# An antibody Fv against a YozE SAM-like domain from Vagococcus

Target, from the YozE SAM-like domain-containing protein: MRNKSFHQFVQTKRNPKATDALATLAEEICQDSQFPRFSTEYNEISRYLEDSVNYVQSMDHFDVLWQQYEENT

Starting Fv: VH: QVQLVQSGAEVKKPGSSVKVSCKASGGSFRRDLISWVRQAPGQGLEWMGGIFLVLDTTNYAQKFQGRVTITADESTSTAYMELSSLRSEDTAVYYCARDNLEPGKRFVIIVWGQGTMVTVSS VL: QSVLTQPPSVSGAPGQRVTISCTGGNSNIGAGNSIHWYQQLPGAAPKLLIYGNNKRPSGVPDRFSGSQSGTSASLAITGLQADDEADYYCQSYDIILVKWFFGGGTQLTVL

Predicted complex (target, then binder):
Amino acid sequence: MRNKSFHQFVQTKRNPKATDALATLAEEICQDSQFPRFSTEYNEISRYLEDSVNYVQSMDHFDVLWQQYEENT
Amino acid sequence: QVQLVQSGAEVKKPGSSVKVSCKASGGSFRRDLISWVRQAPGQGLEWMGGIFLVLDTTNYAQKFQGRVTITADESTSTAYMELSSLRSEDTAVYYCARDNLEPGKRFVIIVWGQGTMVTVSS
Amino acid sequence: QSVLTQPPSVSGAPGQRVTISCTGGNSNIGAGNSIHWYQQLPGAAPKLLIYGNNKRPSGVPDRFSGSQSGTSASLAITGLQADDEADYYCQSYDIILVKWFFGGGTQLTVL
């Protein structure tokens, strides 16, 4: 069991002044009040991002953020 | 099965350049993070730089900044490393190595090419 | 100078346990970045041995294990065999920056 949810991890990487695609996605996730805040499960979050939001430019960017989460947990 | 196949050994004169190729097979090349690592005789592994097309990012170790160029050709699934202004100290085996961005997974397997010997002598 | 520091050499007798340390800092291991370990047999390309601090890829025997604490990581080899005589490297990377960091390497001698 991981110590930190994906949403909590993304908050530690927040950089609201950066404009690159990863920083933009991270900011949108942090501002999304409906995000599954406690989830540690790739499939749950992936499905949410694909089905429930309109701010994801590319799921490849999410997969990179997820990979970084895997490396730090 | 992912494999990396590198171009053959080269003998070069000081002051010239060398360009080593690294062809990836198996998998999605665009999602590969390709790094170049060299090893001089009897020495440790030395990271030179890498390229990751998903992020449109190429980065170089400070030691090689200005002498190394790393590129990729997505249509042939081939990465290249070019090192210029060669010196005898650049004599080494040059490796390419890859990680692949797999959805929901950690990079779990790093695949290494077979290595390319580059000898710089006058 | 390597960002990750390893002892230049270690030795052990067959059947014994050896450990190889990898010391980083607050910006890498201390920030939660994973350490990966590679074995390089004489004349061969490096081969992944341990990933994510403590995970073994298929085909790596369980006598190889990894651990991490604070700003350091450790590779342990038990039941030492002559075929374990090799160079061992720790590595971390930053996928966002496309940047790899290798330790200086540790030569393991089996006596």
């Amino acid at each position: 069991m991981r110590n930190k949810s994906f949403h909590q991890f993304v908050q530690t990487k927040r950089n609201p002044k950066a404009t690159d695609a990863l920083a933009t996605l991270a900011e949108e996730i942090c501002q999304d009040s409906q995000f599954p805040r406690f989830s540690t499960e790739y499939n749950e979050i992936s499905r949410y991002l694909e089905d429930s939001v309109n701010y994801v430019q590319s799921m490849d960017h999410f997969d990179v953020l997820w990979q970084q989460y895997e490396e730090n947990t | 099965q992912v494999q990396l196949v590198q171009s053959g050994a080269e003998v070069k004169k000081p002051g010239s350049s060398v360009k080593v190729s690294c062809k990836a097979s198996g998998g999605s090349f665009r999602r590969d993070l390709i790094s170049w690592v060299r090893q001089a005789p009897g020495q440790g592994l030395e990271w030179m730089g890498g390229i990751f097309l998903v992020l449109d990012t190429t980065n170089y170790a400070q030691k090689f900044q200005g002498r190394v160029t790393i590129t990729a050709d997505e249509s042939t699934s081939t990465a290249y490393m070019e090192l210029s202004s060669l010196r005898s100290e650049d004599t080494a085996v040059y490796y390419c190595a890859r990680d692949n961005l797999e959805p929901g997974k950690r990079f779990v397997i790093i695949v290494w090419g077979q290595g390319t010997m580059v000898t710089v002598s006058s | 100078q390597s960002v990750l520091t390893q002892p230049p050499s270690v030795s052990g007798a067959p059947g014994q346990r050896v450990t190889i340390s990898c010391t980083g800092g607050n910006s890498n291991i201390g920030a939660g970045n994973s350490i990966h370990w590679y074995q390089q047999l004489p004349g061969a390309a490096p081969k992944l041995l341990i990933y994510g601090n403590n995970k073994r890829p298929s085909g790596v025997p369980d006598r190889f294990s990894g651990s991490q604490s604070g700003t350091s990581a450790s590779l342990a080899i038990t039941g030492l065999q002559a075929d374990d005589e090799a160079d061992y490297y720790c590595q971390s990377y930053d996928i966002i920056l496309v940047k790899w960091f290798f330790g200086g390497g540790t030569q393991l001698t089996v006596l």

## The site

The site is largely helical, with acidic D60, D63, E70 and E71, polar Q67 and Q68, and hydrophobic L22 and V64. Binder residues carry a VH or VL prefix and are numbered sequentially along each chain; unprefixed residues belong to the target. All structures and binding changes here come from computation, not measurement.

At the start, VH R31 forms salt bridges with D60 and D63. VH F52, V54 and L55 of CDR-H2 cover L22, D60 and V64, while CDR-H3 runs from D63 to E71. VL S34 and Y93 hydrogen-bond to E71, and VL I95 and I96 lie against Q67, Q68 and L22. Each variant is built on, and compared with, the best design so far, called the template.

## The light-chain loops and CDR-H3

Relative to the template, VL G32F is predicted to bind about the same. The CDR-L1 glycine only grazes E71 and N72, whereas phenylalanine packs against F9, K13, Q68 and N72 and makes a backbone hydrogen bond to N72. VH V108 gains contact with Q67, but VH L55 leaves V64, so gains and losses may cancel. The swap is not kept.

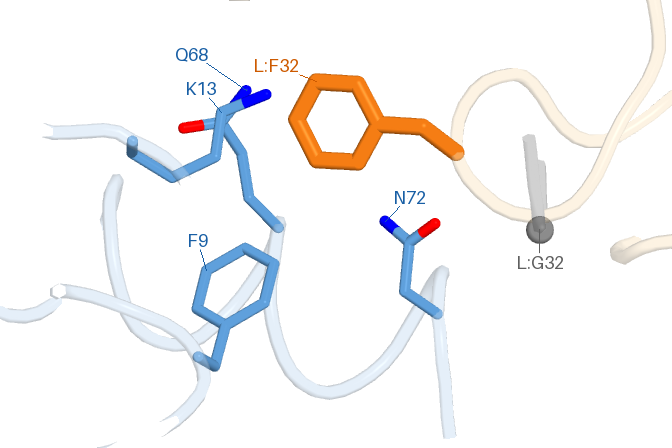
VL G32F with target F9, K13, Q68 and N72; in close-ups the old side chain is gray, the new one orange and the target blue. Only one of the repeated predictions is pictured each time, with dashes for its possible hydrogen bonds; some don't hold up in repeat predictions, and the text doesn't count them.

The pair VL H36K and VL Y93E likely favors complex formation. The histidine's faint contact with E71 and the tyrosine's hydrogen bond to it both disappear, and neither new side chain settles against the target. The contacts do not explain the gain, though lysine plausibly suits an acidic surface. Both swaps enter the template.

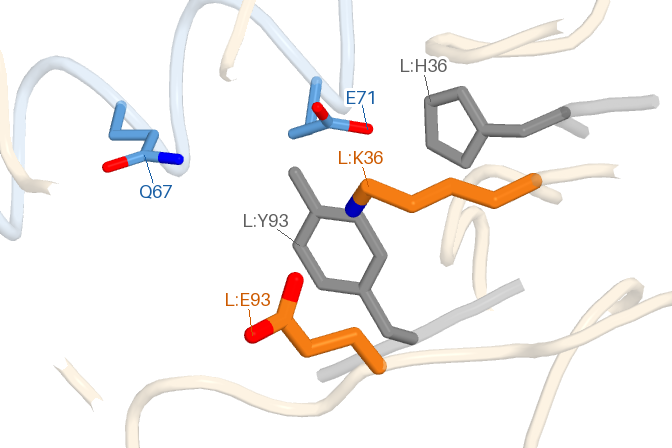
VL H36K and VL Y93E with target Q67 and E71.

VH L101Y is expected to make the Fv a poorer binder. This CDR-H3 leucine rests on D63, V64 and Q67, and with tyrosine the complex has no reliable placement. A long, flat ring may fit badly where a compact aliphatic side chain sits. Leucine stays.

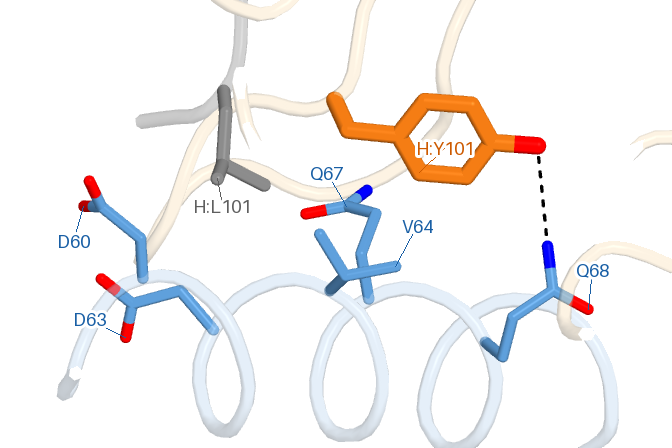
VH L101Y with target D63, V64 and Q67.

If the binder acquires VL S34Y and VL I96Y, the modelled complex is far less stable. Serine had hydrogen-bonded to E71 from CDR-L1, and isoleucine had packed against L22 and Q68 from CDR-L3. The variant cannot be positioned with confidence. Either ring could crowd the interface, and both swaps are dropped.

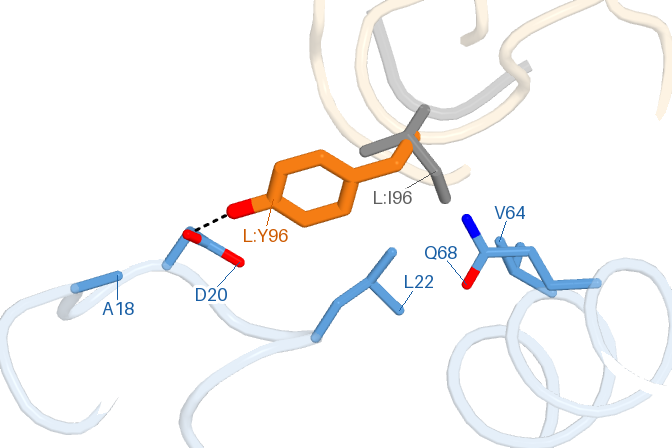
VL I96Y with target L22, V64 and Q68.

Grafting VH P103G onto the template improves its predicted grip. Proline and glycine alike only brush Y42 and D63. Elsewhere, VL K36 now forms a salt bridge with E71, although acidic VH D99 and VL E93 also approach that glutamate. Glycine may free the CDR-H3 backbone and let the Fv settle differently. This variant becomes the template.

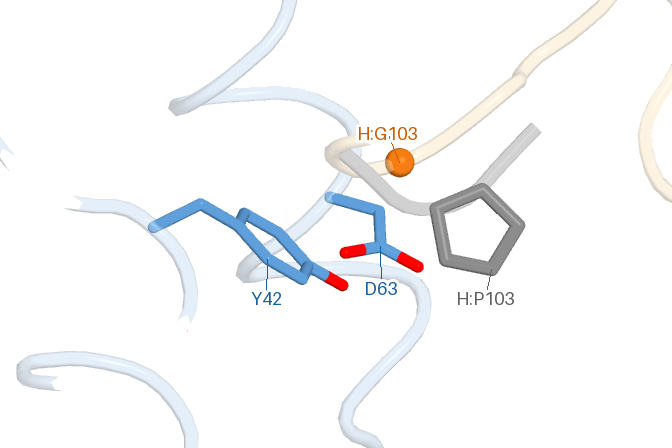
VH P103G with target Y42 and D63.

## CDR-H2 and the surface around V64

In the model, binding after VH V54A moves sharply downward. Valine packs against D60 and its backbone hydrogen-bonds to H61; the alanine variant has no dependable binding geometry. Alanine retains the same backbone groups, which suggests that the branched side chain is what seats the loop. The template is unchanged.

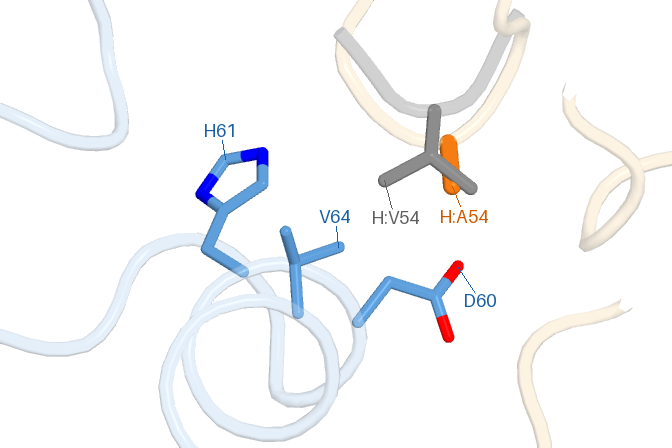
VH V54A with target D60, H61 and V64.

VH F52W with VH F107R is predicted to bind far worse than the template. VH F52 lies on V64, while VH F107 in CDR-H3 has no lasting target contact at this stage. The new complex is too uncertain to read. Tryptophan may be too large over V64, or arginine may disturb CDR-H3. Neither is kept.

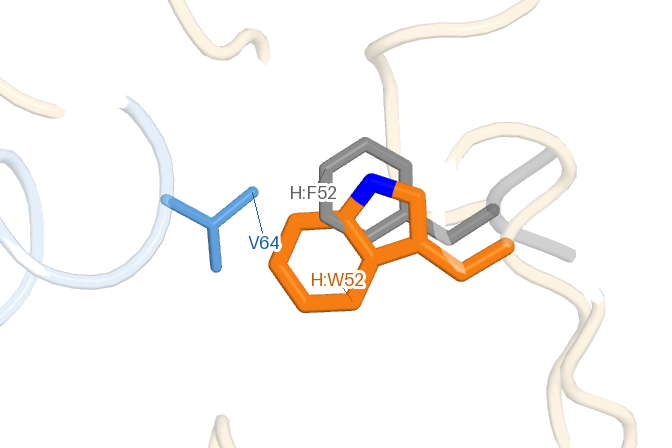
VH F52W with target V64.

VH L55M is computed to strongly disfavor complex formation. Leucine spans L22 and V64, and methionine yields no trustworthy arrangement. Both are hydrophobic and similar in size, so this patch seems to need leucine's branched, less flexible shape. The swap is discarded.

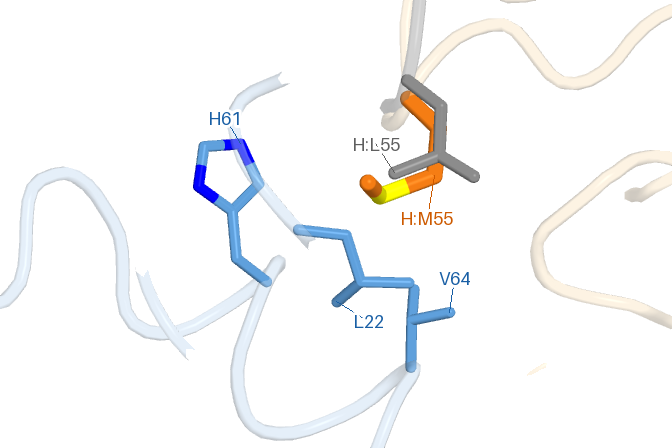
VH L55M with target L22, H61 and V64.

## The acidic residues and the rim of the site

Together, VH L101Y and VL K36H make the Fv a far poorer predicted binder. Tyrosine leaves the leucine's contacts with D63 and V64, lying instead along W66, Q67 and E70 and hydrogen-bonding to E70. Histidine only skims E71, where lysine made a salt bridge, and the backbone bond from VH E102 to Q67 is lost. The tyrosine's new contacts apparently cannot offset these losses, and the template stands.

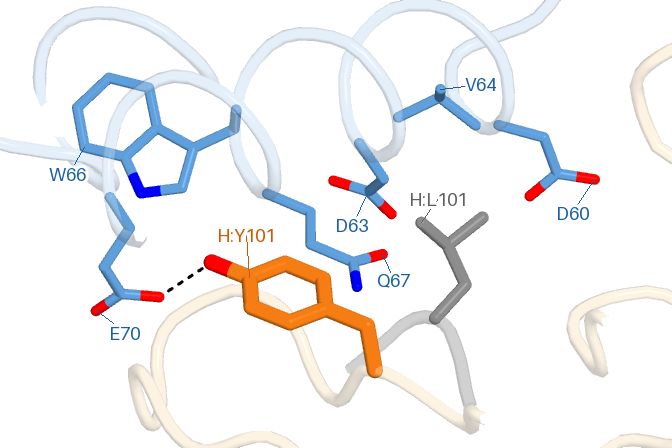
VH L101Y with target D63, V64, W66, Q67 and E70.

With VL G52N, the complex is expected to be less stable. The CDR-L2 glycine hardly reaches E71, while asparagine presses against it. The VL K36 salt bridge to E71 and the VH E102 backbone bond to Q67 both vanish, so the added side chain may displace more useful interactions. Glycine stays.

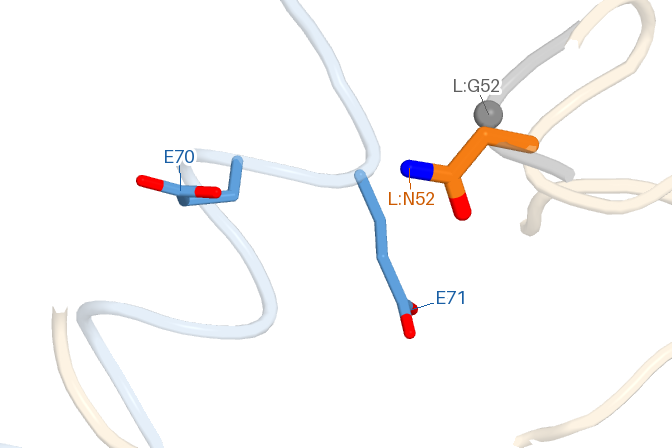
VL G52N with target E70 and E71.

Grafting VL G32F onto the current template leaves its modelled grip about unchanged. Glycine is just within reach of N72, and this time the ring lies on T12 and K13. Its shifting partners suggest a rim position with room for bulk but no defined pocket. The swap is set aside.

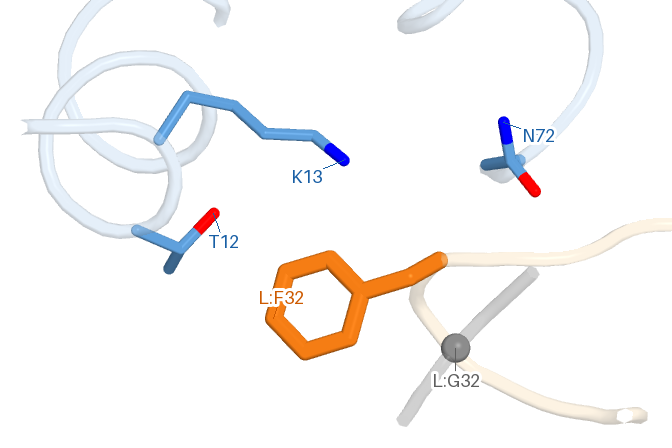
VL G32F with target T12, K13 and N72.

Predicted binding after VH F52S and VL G32S falls steeply. The swaps replace the ring on V64 and the glycine near N72, and no convincing complex emerges. Since VL position 32 tolerates phenylalanine, lost hydrophobic cover over V64 is the likelier cause, though neither serine is tested alone. Both are dropped.

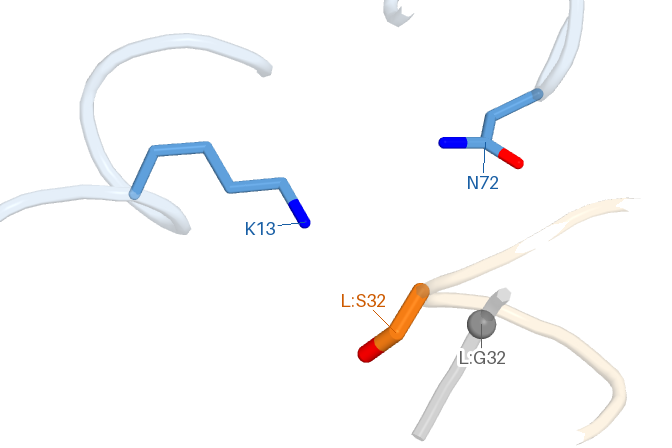
VL G32S with target K13 and N72.

Relative to the template, VH V54K is predicted to bind much worse. Lysine might seem a natural partner for D60, but valine's packing there and its backbone bond to H61 give way to an unresolved complex. With alanine also unfavorable, the position appears to depend on a snug nonpolar fit. Valine stays.

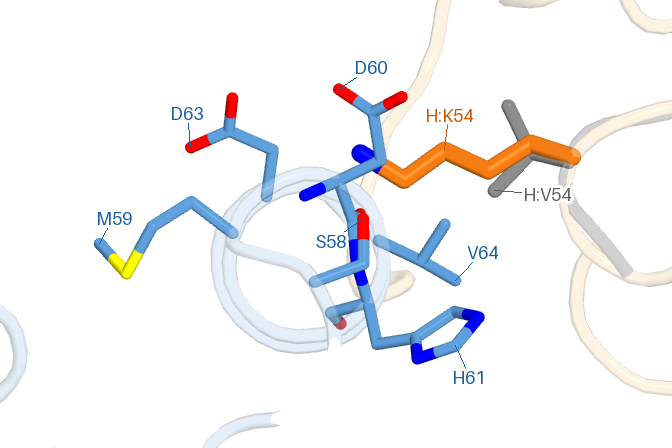
VH V54K, laid onto the template's pose, with target D60, H61, D63 and V64.

## CDR-H3 and the light chain along Q67 to E71

VH E102Q likely favors complex formation by a wide margin. Glutamate and glutamine make the same backbone hydrogen bond to Q67, and VL D94 gains a hydrogen bond to Q68. The swap preserves shape while removing a negative charge, which plausibly eases repulsion from the acidic helix. It is carried into the template.

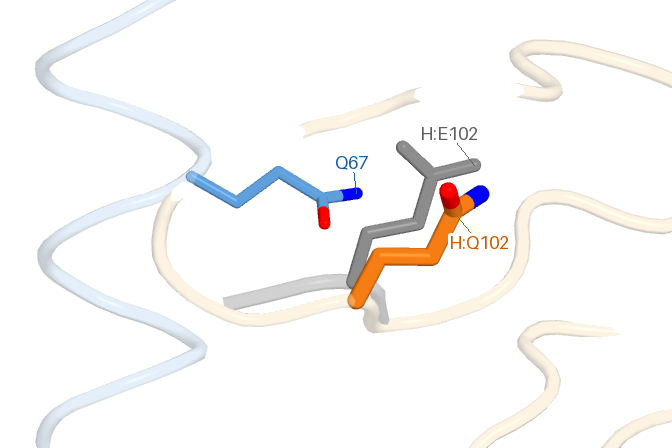
VH E102Q with target Q67.

VL K36H alone is expected to make the Fv a much poorer binder. The salt bridge to E71 dwindles to a glancing contact. VL S34 trades its bonds to N72 for one to E71, and VL N53 bonds to the E71 backbone, but VL Y51 stops packing on E71. Histidine is shorter and mostly neutral, so lysine's reach and charge probably matter. Lysine is retained.

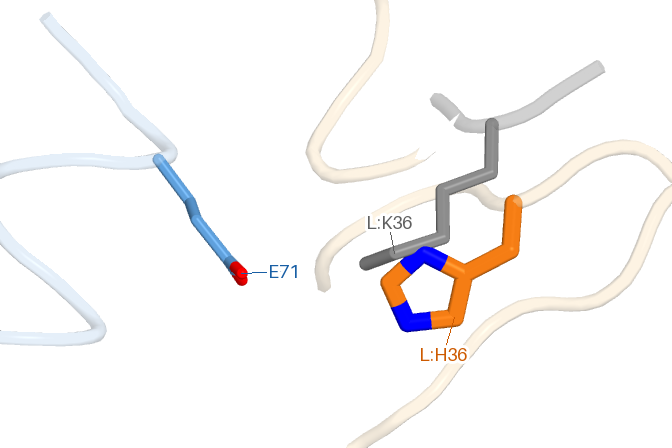
VL K36H with target E71.

Given VH R106V and VL I95T, the computed complex is far less stable. Arginine had packed on Q67 and paired with E71, whereas valine merely brushes E70. Threonine keeps only a trace of isoleucine's packing across V64, Q67 and Q68. VL Y51 also loses E71, and VL D94 loses Q68. Lost charge, lost nonpolar surface or both could be responsible, and neither swap is kept.

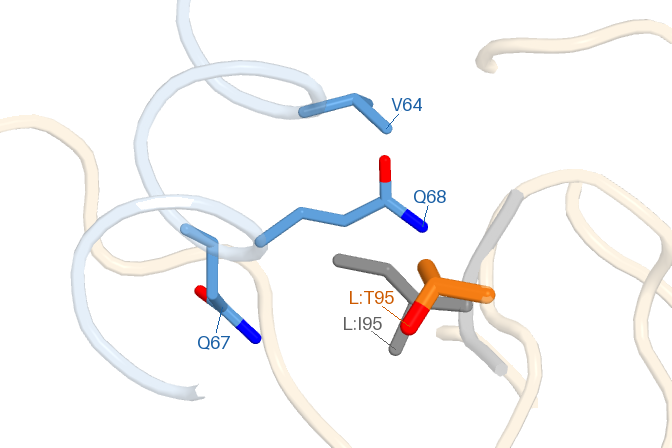
VL I95T with target V64, Q67 and Q68.

Putting VL D94L on the template greatly loosens its predicted grip. The CDR-L3 aspartate hydrogen-bonds to Q68, which a leucine side chain cannot do, and the variant finds no clear docking position. The aspartate may also help shape the loop bearing VL I95 and I96. It stays.

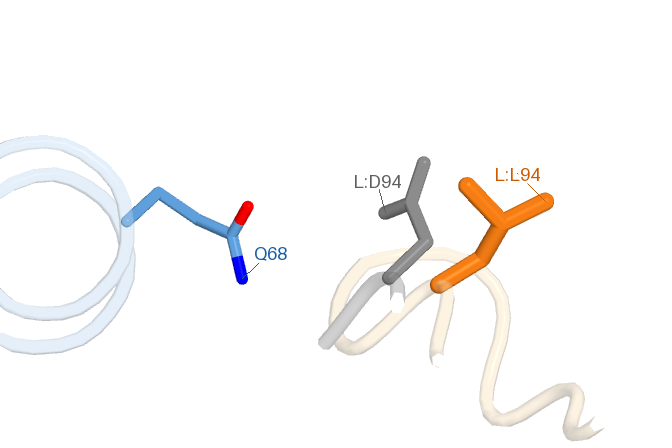
VL D94L with target Q68.

After VH T58I and VH R106K, modelled binding moves neither clearly up nor down. VH position 58 in CDR-H2 has no persistent target contact with either side chain. Lysine packs against and forms a salt bridge with E70, replacing arginine's contacts with Q67 and E71. VL Y51 leaves E71, and VL I95 leaves V64 and Q68. A positive charge may serve with either glutamate, but the template is retained.

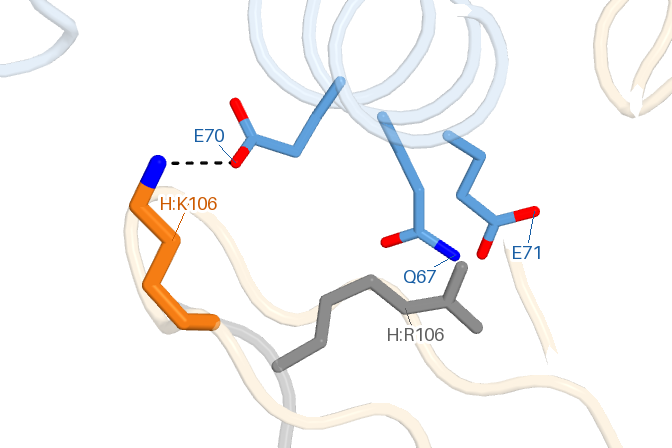
VH R106K with target Q67, E70 and E71.

## The resulting design

The best design carries VH E102Q, VH P103G, VL H36K and VL Y93E. It is predicted to bind far better than the starting Fv, with moderate confidence in its interface.

Its sequence: VH: QVQLVQSGAEVKKPGSSVKVSCKASGGSFRRDLISWVRQAPGQGLEWMGGIFLVLDTTNYAQKFQGRVTITADESTSTAYMELSSLRSEDTAVYYCARDNLQGGKRFVIIVWGQGTMVTVSS VL: QSVLTQPPSVSGAPGQRVTISCTGGNSNIGAGNSIKWYQQLPGAAPKLLIYGNNKRPSGVPDRFSGSQSGTSASLAITGLQADDEADYYCQSEDIILVKWFFGGGTQLTVL

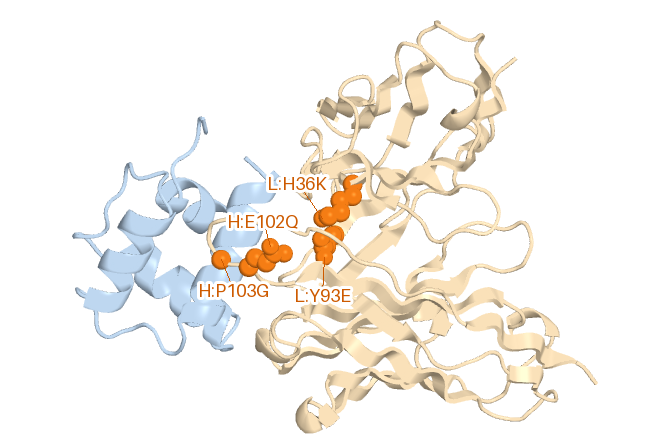
The whole complex, with the target pale blue, the binder pale orange and side chains that differ from the start as orange spheres.

## What this target wants

Around L22, D60 and V64, the predictions favor closely fitted hydrophobic side chains. VH V54, L55 and L101 each resist the replacements tried singly. VH F52 and VL I95 and I96 also look worth preserving, although they are changed only in pairs.

The acidic residues appear to want positive partners placed for salt bridges: VL K36 at E71, arginine or lysine at VH 106 near E70 and E71, and the untested VH R31 at D60 and D63. In CDR-H3, the predictions favor neutral glutamine at VH 102, bonding to Q67 through its backbone, and glycine at VH 103. Acidic binder residues are not uniformly unfavorable, since VL D94 fares far better than leucine opposite Q68.

The predictions argue against shrinking or charging VH V54, putting methionine at VH 55 or tyrosine at VH 101, and crowding E71 from VL 52. Added bulk at the VL 32 rim makes new contacts but brings no predicted gain.